User: How can a small helical protein grip a surface where greasy side chains and exposed backbone lie among charged residues? The target is a bacterial cupin domain-containing protein, and the binder has 81 residues.

Target: MGVAYAWIVRGSFTPGVSSVEYTRFKPTESDMKLTVDKGFFQTKEDVLDDIRASGFWPTTYISDTSPELPLHWHDGDIIGYVMEGETYLLDENSERIPLEAGDRLNIPAGAVHAEGEVTDKVVYIVTMRKCIPMMEGLMMLDPAAYPDPTHLQLDPALLAQLMPSSS

Starting binder: MLSEEEKKELIKEVDEKNIEQAIESIEIFKEGGKKISDKEQYKKLRKKIAEKVKKGELKNFSELIDEAIELGILSPEEVSQ

This is the structural model for those sequences.
């Protein structure tokens, strides 16, 4: 539902649509925008405490020398923790948000963003709602693509094979 | 379309990936970021995870943290501040 919610908010509105229909699908700005909590934690134990509260599943993400990435989104909620290094994120307007060790990232499903240039190493703990491999949970989705949450969250070939009636 | 045997193999592969991811999630918080080297601890943890994965019950990382502490894989200090 978060992906469909995101597309409705981002300007699926047409001029002349009644305010009732418009407000029915108007989430708050925070529902679809990344946020950064500066200096959120000091130790790895602080991070584990936060993860225990959310119940999200952690994985390590290491970014070595990398150019700034293109704007993209993910089909699931992501909470990240900058464990080492510094960089920046771009928000949906390509405005830079500084990141450094101790910061927590909150990237809701559908939130358009990009990782900034890395000239050294940045180490994150990245958490997701499902216990799945990072490559599956962090698939970069093109902002111009039409989202389909069932298609974007799982390997389509595996989904089709696990649901016998889908063929 | 895949045969029934091919479907069983793919489900097994997905289950194994999820089990491995859950173990890696625990290992992030081991002292020094080390892998689980105690074979008995590893077997016990893996068995508990595998049972949950097969039943579709692997929902919340915090439950697995408690199991890892009981098995001696994580220390109480790593969990409490």
């Amino acid at each position: 539902m978060g992906v469909a919610y995101a597309w409705i908010v981002r300007g699926s509105f047409t001029p002349g649509v009644s305010s009732v229909e418009y407000t029915r699908f108007k989430p708050t700005e925070s529902d679809m925008k990344l946020t950064v909590d500066k200096g959120f934690f000091q130790t790895k134990e602080d991070v584990l405490d936060d993860i225990r509260a959310s119940g999200f599943w952690p994985t390590t993400y290491i970014s070595d020398t990398s150019p700034e990435l293109p704007l993209h989104w993910h089909d699931g909620d992501i909470i990240g923790y900058v464990m080492e290094g510094e960089t920046y994120l771009l928000d949906e307007n390509s405005e830079r948000i500084p990141l450094e060790a101790g910061d927590r990232l909150n990237i809701p499903a559908g939130a358009v963003h990009a990782e900034g240039e890395v000239t050294d190493k940045v180490v994150y703990i990245v958490t997701m709602r499902k216990c799945i491999p990072m490559m599956e949970g962090l698939m970069m989705l093109d902002p111009a693509a039409y989202p389909d949450p069932t298609h974007l969250q799982l390997d389509p070939a595996l989904l089709a094979q696990l649901m016998p009636s889908s063929s | 379309m895949l045969s029934e045997e091919e479907k069983k193999e793919l489900i097994k592969e997905v289950d194994e990936k999820n089990i491995e991811q859950a173990i890696e999630s625990i290992e992030i918080f081991k002292e020094g970021g080390k892998k689980i080297s105690d074979k008995e601890q590893y077997k016990k943890l893996r068995k508990k995870i595998a049972e949950k994965v097969k039943k579709g019950e692997l929902k919340n990382f915090s439950e697995l943290i408690d199991e890892a502490i009981e098995l001696g894989i994580l220390s109480p200090e790593e969990v409490s501040q």

Advisor: It has to cover the nonpolar groups while leaving the polar ones with partners. This site combines a strand running from Trp57 to Thr60, a helix bearing Leu48, Ile51 and Arg52, and a loop around Cys131. The binder approaches mainly with its first and third helices. Every structure and effect on binding here is computed, not measured. Each step mutates the template, meaning the best design so far.

User: What is the expected affinity change for V14R?

Advisor: A predicted increase, so this variant becomes the template. Neither valine nor arginine at this first-helix position holds a steady contact with the target, so the contacts don't explain the gain.

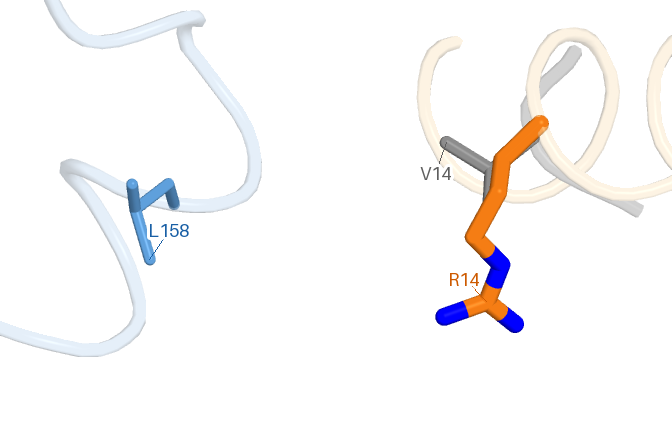
V14R near target Leu158, with the old side chain gray, the new one orange and target residues blue. In every panel, a dashed line is a polar contact in that particular model; the text counts only contacts that most of the models share.

User: Will L10Y let the binder engage the target more strongly?

Advisor: No, about as strongly, by prediction. Tyrosine, like the leucine before it, finds no lasting partner on the target. The template keeps Leu10.

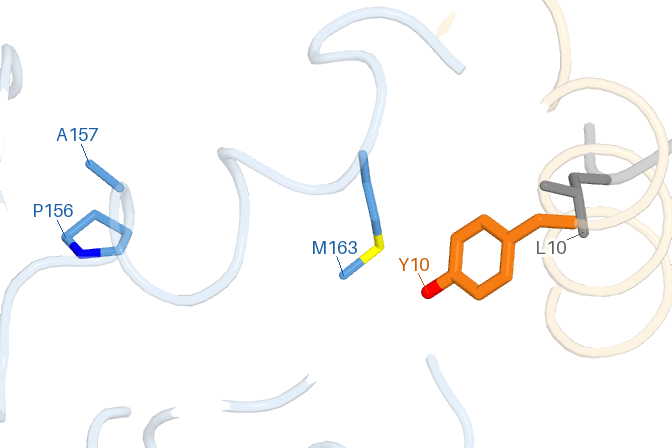
L10Y with target Pro156, Ala157 and Met163.

User: What's the likely effect of Q21K?

Advisor: Likely no real change, so Gln21 stays. In the first helix, glutamine hydrogen-bonds to the backbone of target Pro58 and rests against Cys131 and Ile132. Lysine keeps that packing, adds Trp57, and bonds instead to Thr59 and the Ile132 backbone. One set of polar contacts seems to substitute for another.

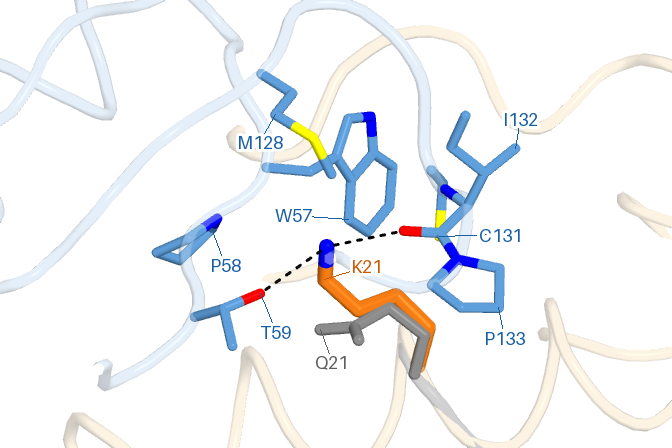
Q21K among target Trp57, Pro58, Thr59, Cys131 and Ile132.

User: How is affinity expected to change with F29S?

Advisor: A large predicted decrease, and Phe29 is retained. Its ring extends from the first helix to target Lys44, Leu48, Ile51, Pro58 and Ile125. With serine, the binder has no reliable modelled placement, probably because so small and polar a residue cannot cover this greasy patch.

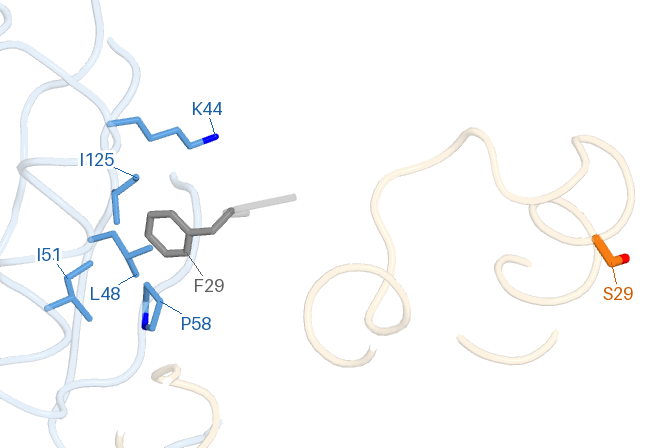
F29S laid onto the earlier pose, beside target Leu48, Ile51, Pro58 and Ile125.

User: Will S62N give a stronger hold?

Advisor: Yes, stronger in the prediction, and it joins the template. Ser62, in the third helix, hydrogen-bonds to the backbone of target Arg52. Asparagine preserves that bond while also bonding to and packing against the arginine's side chain. The longer amide plausibly suits both parts of that residue. Binder Phe29 also shifts toward Arg52, away from Lys44 and Pro58.

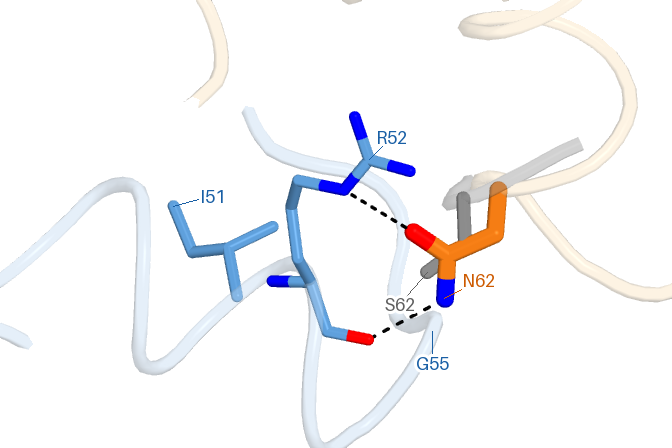
S62N with target Ile51, Arg52 and Gly55.

User: What are A22Y and F29E likely to do together?

Advisor: Likely a large loss in binding, so neither is kept. Binder Ala22 only grazes target Trp57 and Cys131, while Phe29 lies against Leu48, Ile51 and Arg52. The variant has no dependable predicted pose. A carboxylate on the greasy patch could be costly, but tyrosine might also crowd the interface, and this step cannot separate them.

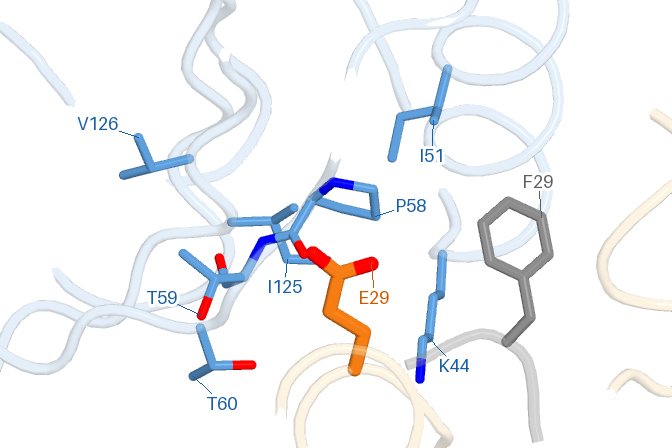
F29E laid onto the earlier pose, near target Lys44, Ile51, Pro58 and Ile125.

User: What affinity change is expected from E78L?

Advisor: None to speak of in the prediction. Glu78, in the binder's tail, brushes target Leu48, whereas leucine settles against both Leu48 and Glu45. Other contacts reshuffle, with binder Phe29 returning to Lys44 and Pro58 but leaving Arg52. The added packing brings no evident net benefit, and Glu78 stays.

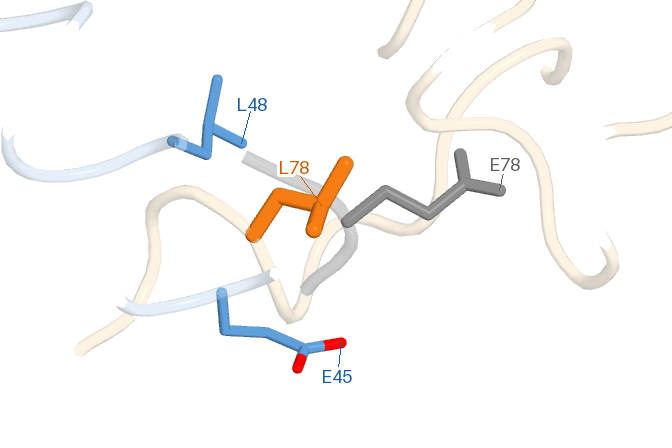
E78L beside target Glu45 and Leu48.

User: Will I11E with N18T make the binder engage more strongly?

Advisor: Yes, more strongly as modelled, and both first-helix mutations enter the template. Position 11 has no steady target contact before or after. At 18, asparagine packs against target Ile132 and threonine against Cys131. Binder Arg14 now reaches Pro133, and Glu24 meets Thr59 and hydrogen-bonds to the Thr60 backbone, while Gln21 gives up its bond to Pro58. The helix may sit better overall, but neither mutation can be credited alone.

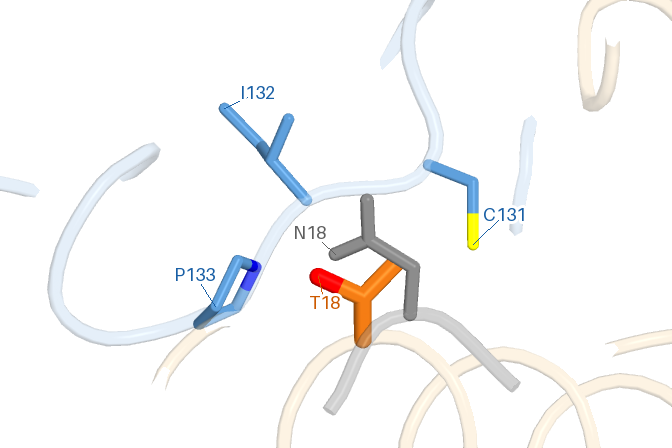
N18T with target Cys131, Ile132 and Pro133.

User: What's the likely effect of I28V plus N60Q?

Advisor: Likely no real change, and the template stands. In the first helix, valine reproduces Ile28's packing on target Pro58 and Thr59 and its backbone hydrogen bond to Lys44. Loop position 60 only skims Trp57 with either amide. Binder Glu24 loses its bonds to Thr59 and Thr60 without an apparent net cost.

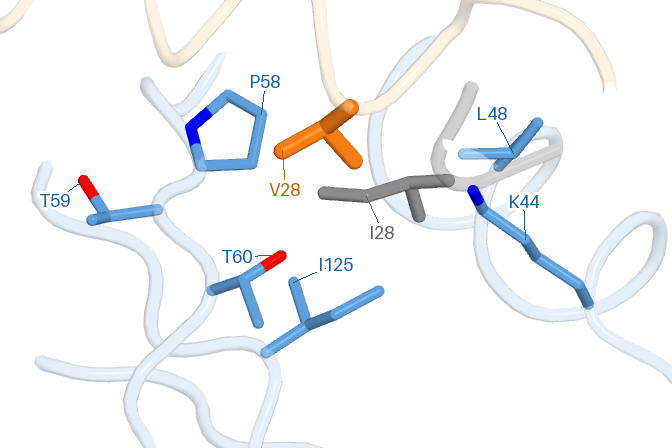
I28V among target Lys44, Pro58 and Thr59.

User: What is the expected affinity change for N62D?

Advisor: A predicted decrease, so Asn62 remains. Aspartate forms a salt bridge with target Arg52 but loses asparagine's hydrogen bonds, including the one to the backbone. Serine and asparagine can both donate to a backbone carbonyl, while aspartate cannot, which may outweigh the charge pairing. Binder Glu24 also loses contact with the Thr60 backbone.

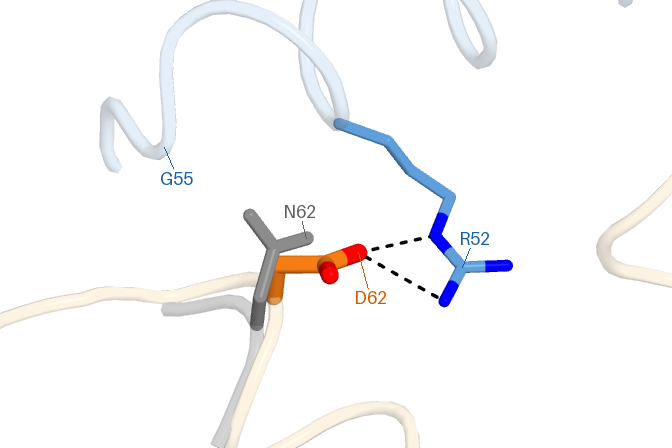
N62D with target Arg52 and Gly55.

User: Will I28F strengthen the interaction?

Advisor: No, it is predicted to be far weaker, and Ile28 stays. Phenylalanine still touches target Pro58 and reaches Leu48, Ile51 and Ile125, but the contact with Thr59 and the backbone bond to Lys44 disappear. Binder Glu24 also loses its packing on Thr59 and bond to Thr60. The ring may be too bulky for the fit that isoleucine and valine share.

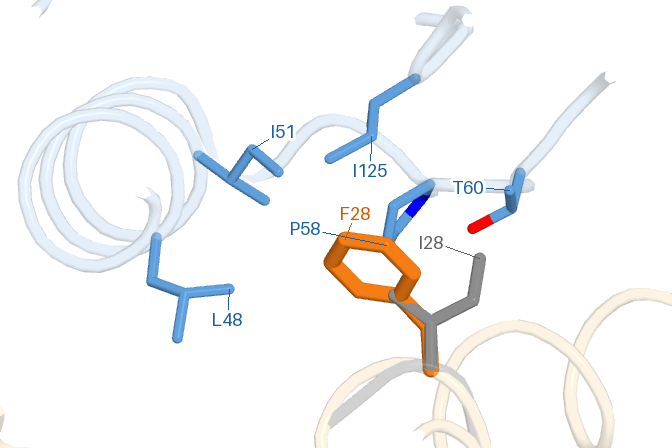
I28F with the old binder laid onto the new pose, near target Leu48, Ile51, Pro58 and Ile125.

User: What is F29M likely to do?

Advisor: Likely little to binding, so the template keeps Phe29. Methionine still covers target Leu48 and Arg52, though it misses Ile51. Given the serine result, this suggests the position needs nonpolar bulk more than an aromatic ring.

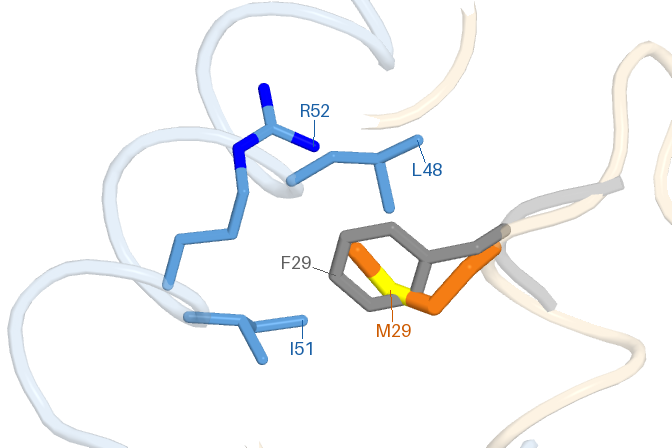
F29M with the old binder laid onto the new pose, beside target Leu48, Ile51 and Arg52.

User: What change in affinity is expected for L2F with Q21M?

Advisor: No appreciable predicted change, and neither is adopted. Position 2, at the binder's tip, has no stable target contact either way. Gln21 in this template hydrogen-bonds to target Thr59 and the Met134 backbone, whereas methionine packs against Trp57, Thr59, Met128 and Cys131. Packing may compensate for the missing bonds.

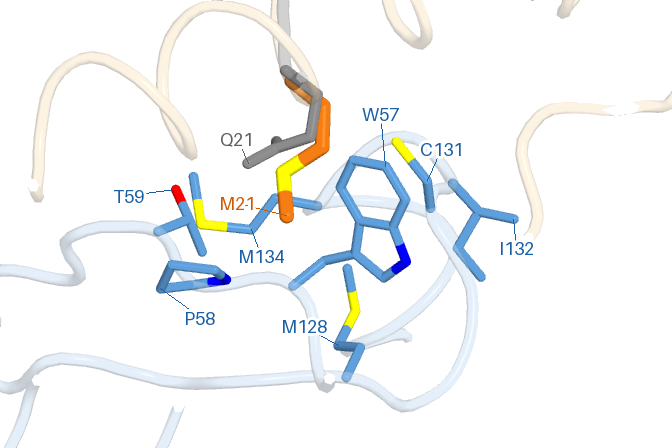
Q21M among target Trp57, Thr59, Met128, Cys131 and Met134.

User: Will G33W let the binder hold on more tightly?

Advisor: No, about as tightly in the model. Gly33, in the loop after the first helix, hardly reaches target Lys44. Tryptophan lies against Lys44 and Ile125, while binder Phe61 loses touch with Gly55. Extra bulk at this edge seems tolerated but unrewarded, so glycine stays.

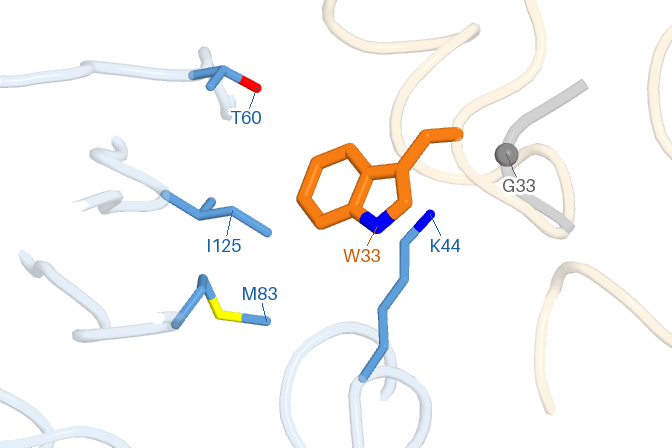
G33W with target Lys44 and Ile125.

User: What's the likely effect of I28D and L58I?

Advisor: Likely a large loss, and both are dropped. In the binder's loop, Ile58 packs on target Trp57 and Cys131 just as leucine does. Asp28, however, loses the packing on Pro58 and Thr59 and the backbone bond to Lys44, making only glancing contact with Lys44 and Thr60. Binder Glu24 lets go of the strand too. That points toward the aspartate, though the pairing leaves it unproven.

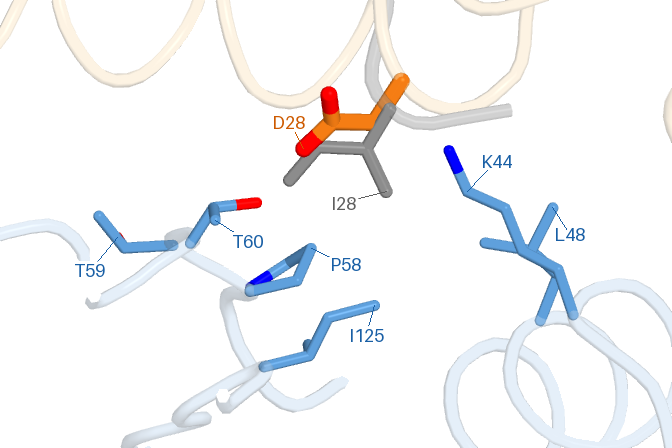
I28D near target Lys44, Pro58, Thr59 and Thr60.

User: What is the expected affinity change for S25K?

Advisor: A large predicted decrease, so Ser25 stays. Serine nestles against target Pro58 and hydrogen-bonds to its backbone. Lysine keeps both contacts and adds Trp57 and Cys131, but farther along the first helix, binder Arg14 and Lys17 leave Pro133, and Arg14 loses its salt bridge to Glu136. The long, charged side chain may lever the helix away from that part of the target.

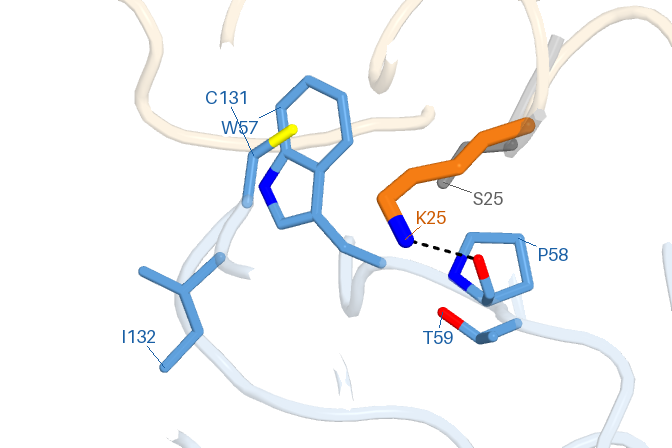
S25K among target Trp57, Pro58 and Cys131.

User: Which design comes out best overall?

Advisor: The one carrying I11E, V14R, N18T and S62N. It is predicted to bind far better than the start, with a confidently modelled interface.

Final binder: MLSEEEKKELEKERDEKTIEQAIESIEIFKEGGKKISDKEQYKKLRKKIAEKVKKGELKNFNELIDEAIELGILSPEEVSQ

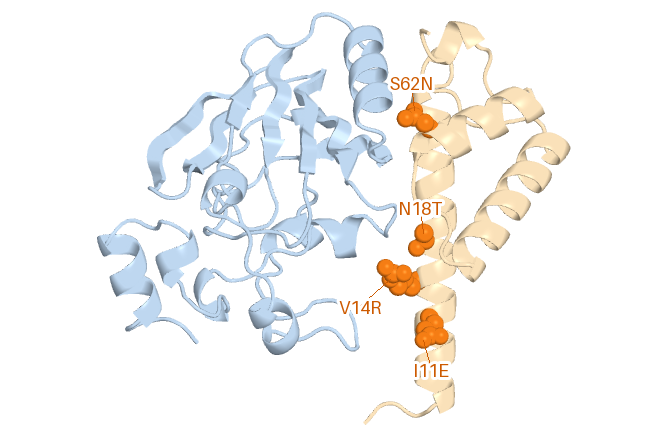
The final complex, with the target pale blue, the binder pale orange and side chains that differ from the start as orange spheres.

User: So what does this target want from a binder?

Advisor: The predictions favor a large nonpolar residue, phenylalanine or methionine, at binder position 29 over target Leu48. They favor isoleucine or valine at 28 and a small serine at 25, both against Pro58. At 62, neutral asparagine does best, bonding to the backbone and side chain of Arg52.

Binder Leu58, Phe61 and Leu64 cover target Trp57, and Ile65 rests on Arg52, though these positions are largely untested. Along the first helix, Arg14 pairs with Glu136, Thr18 meets Cys131 and Glu24 bonds to the strand, but their individual contributions are uncertain. Position 21 appears to accept several long side chains.

The predictions argue against serine at 29, an aromatic ring at 28, lysine at 25 and aspartate at 62. Acids at 28 and 29 also look unfavorable, though each appears only alongside another mutation. Extra nonpolar packing at the edges, at 33 or 78, brings no predicted gain.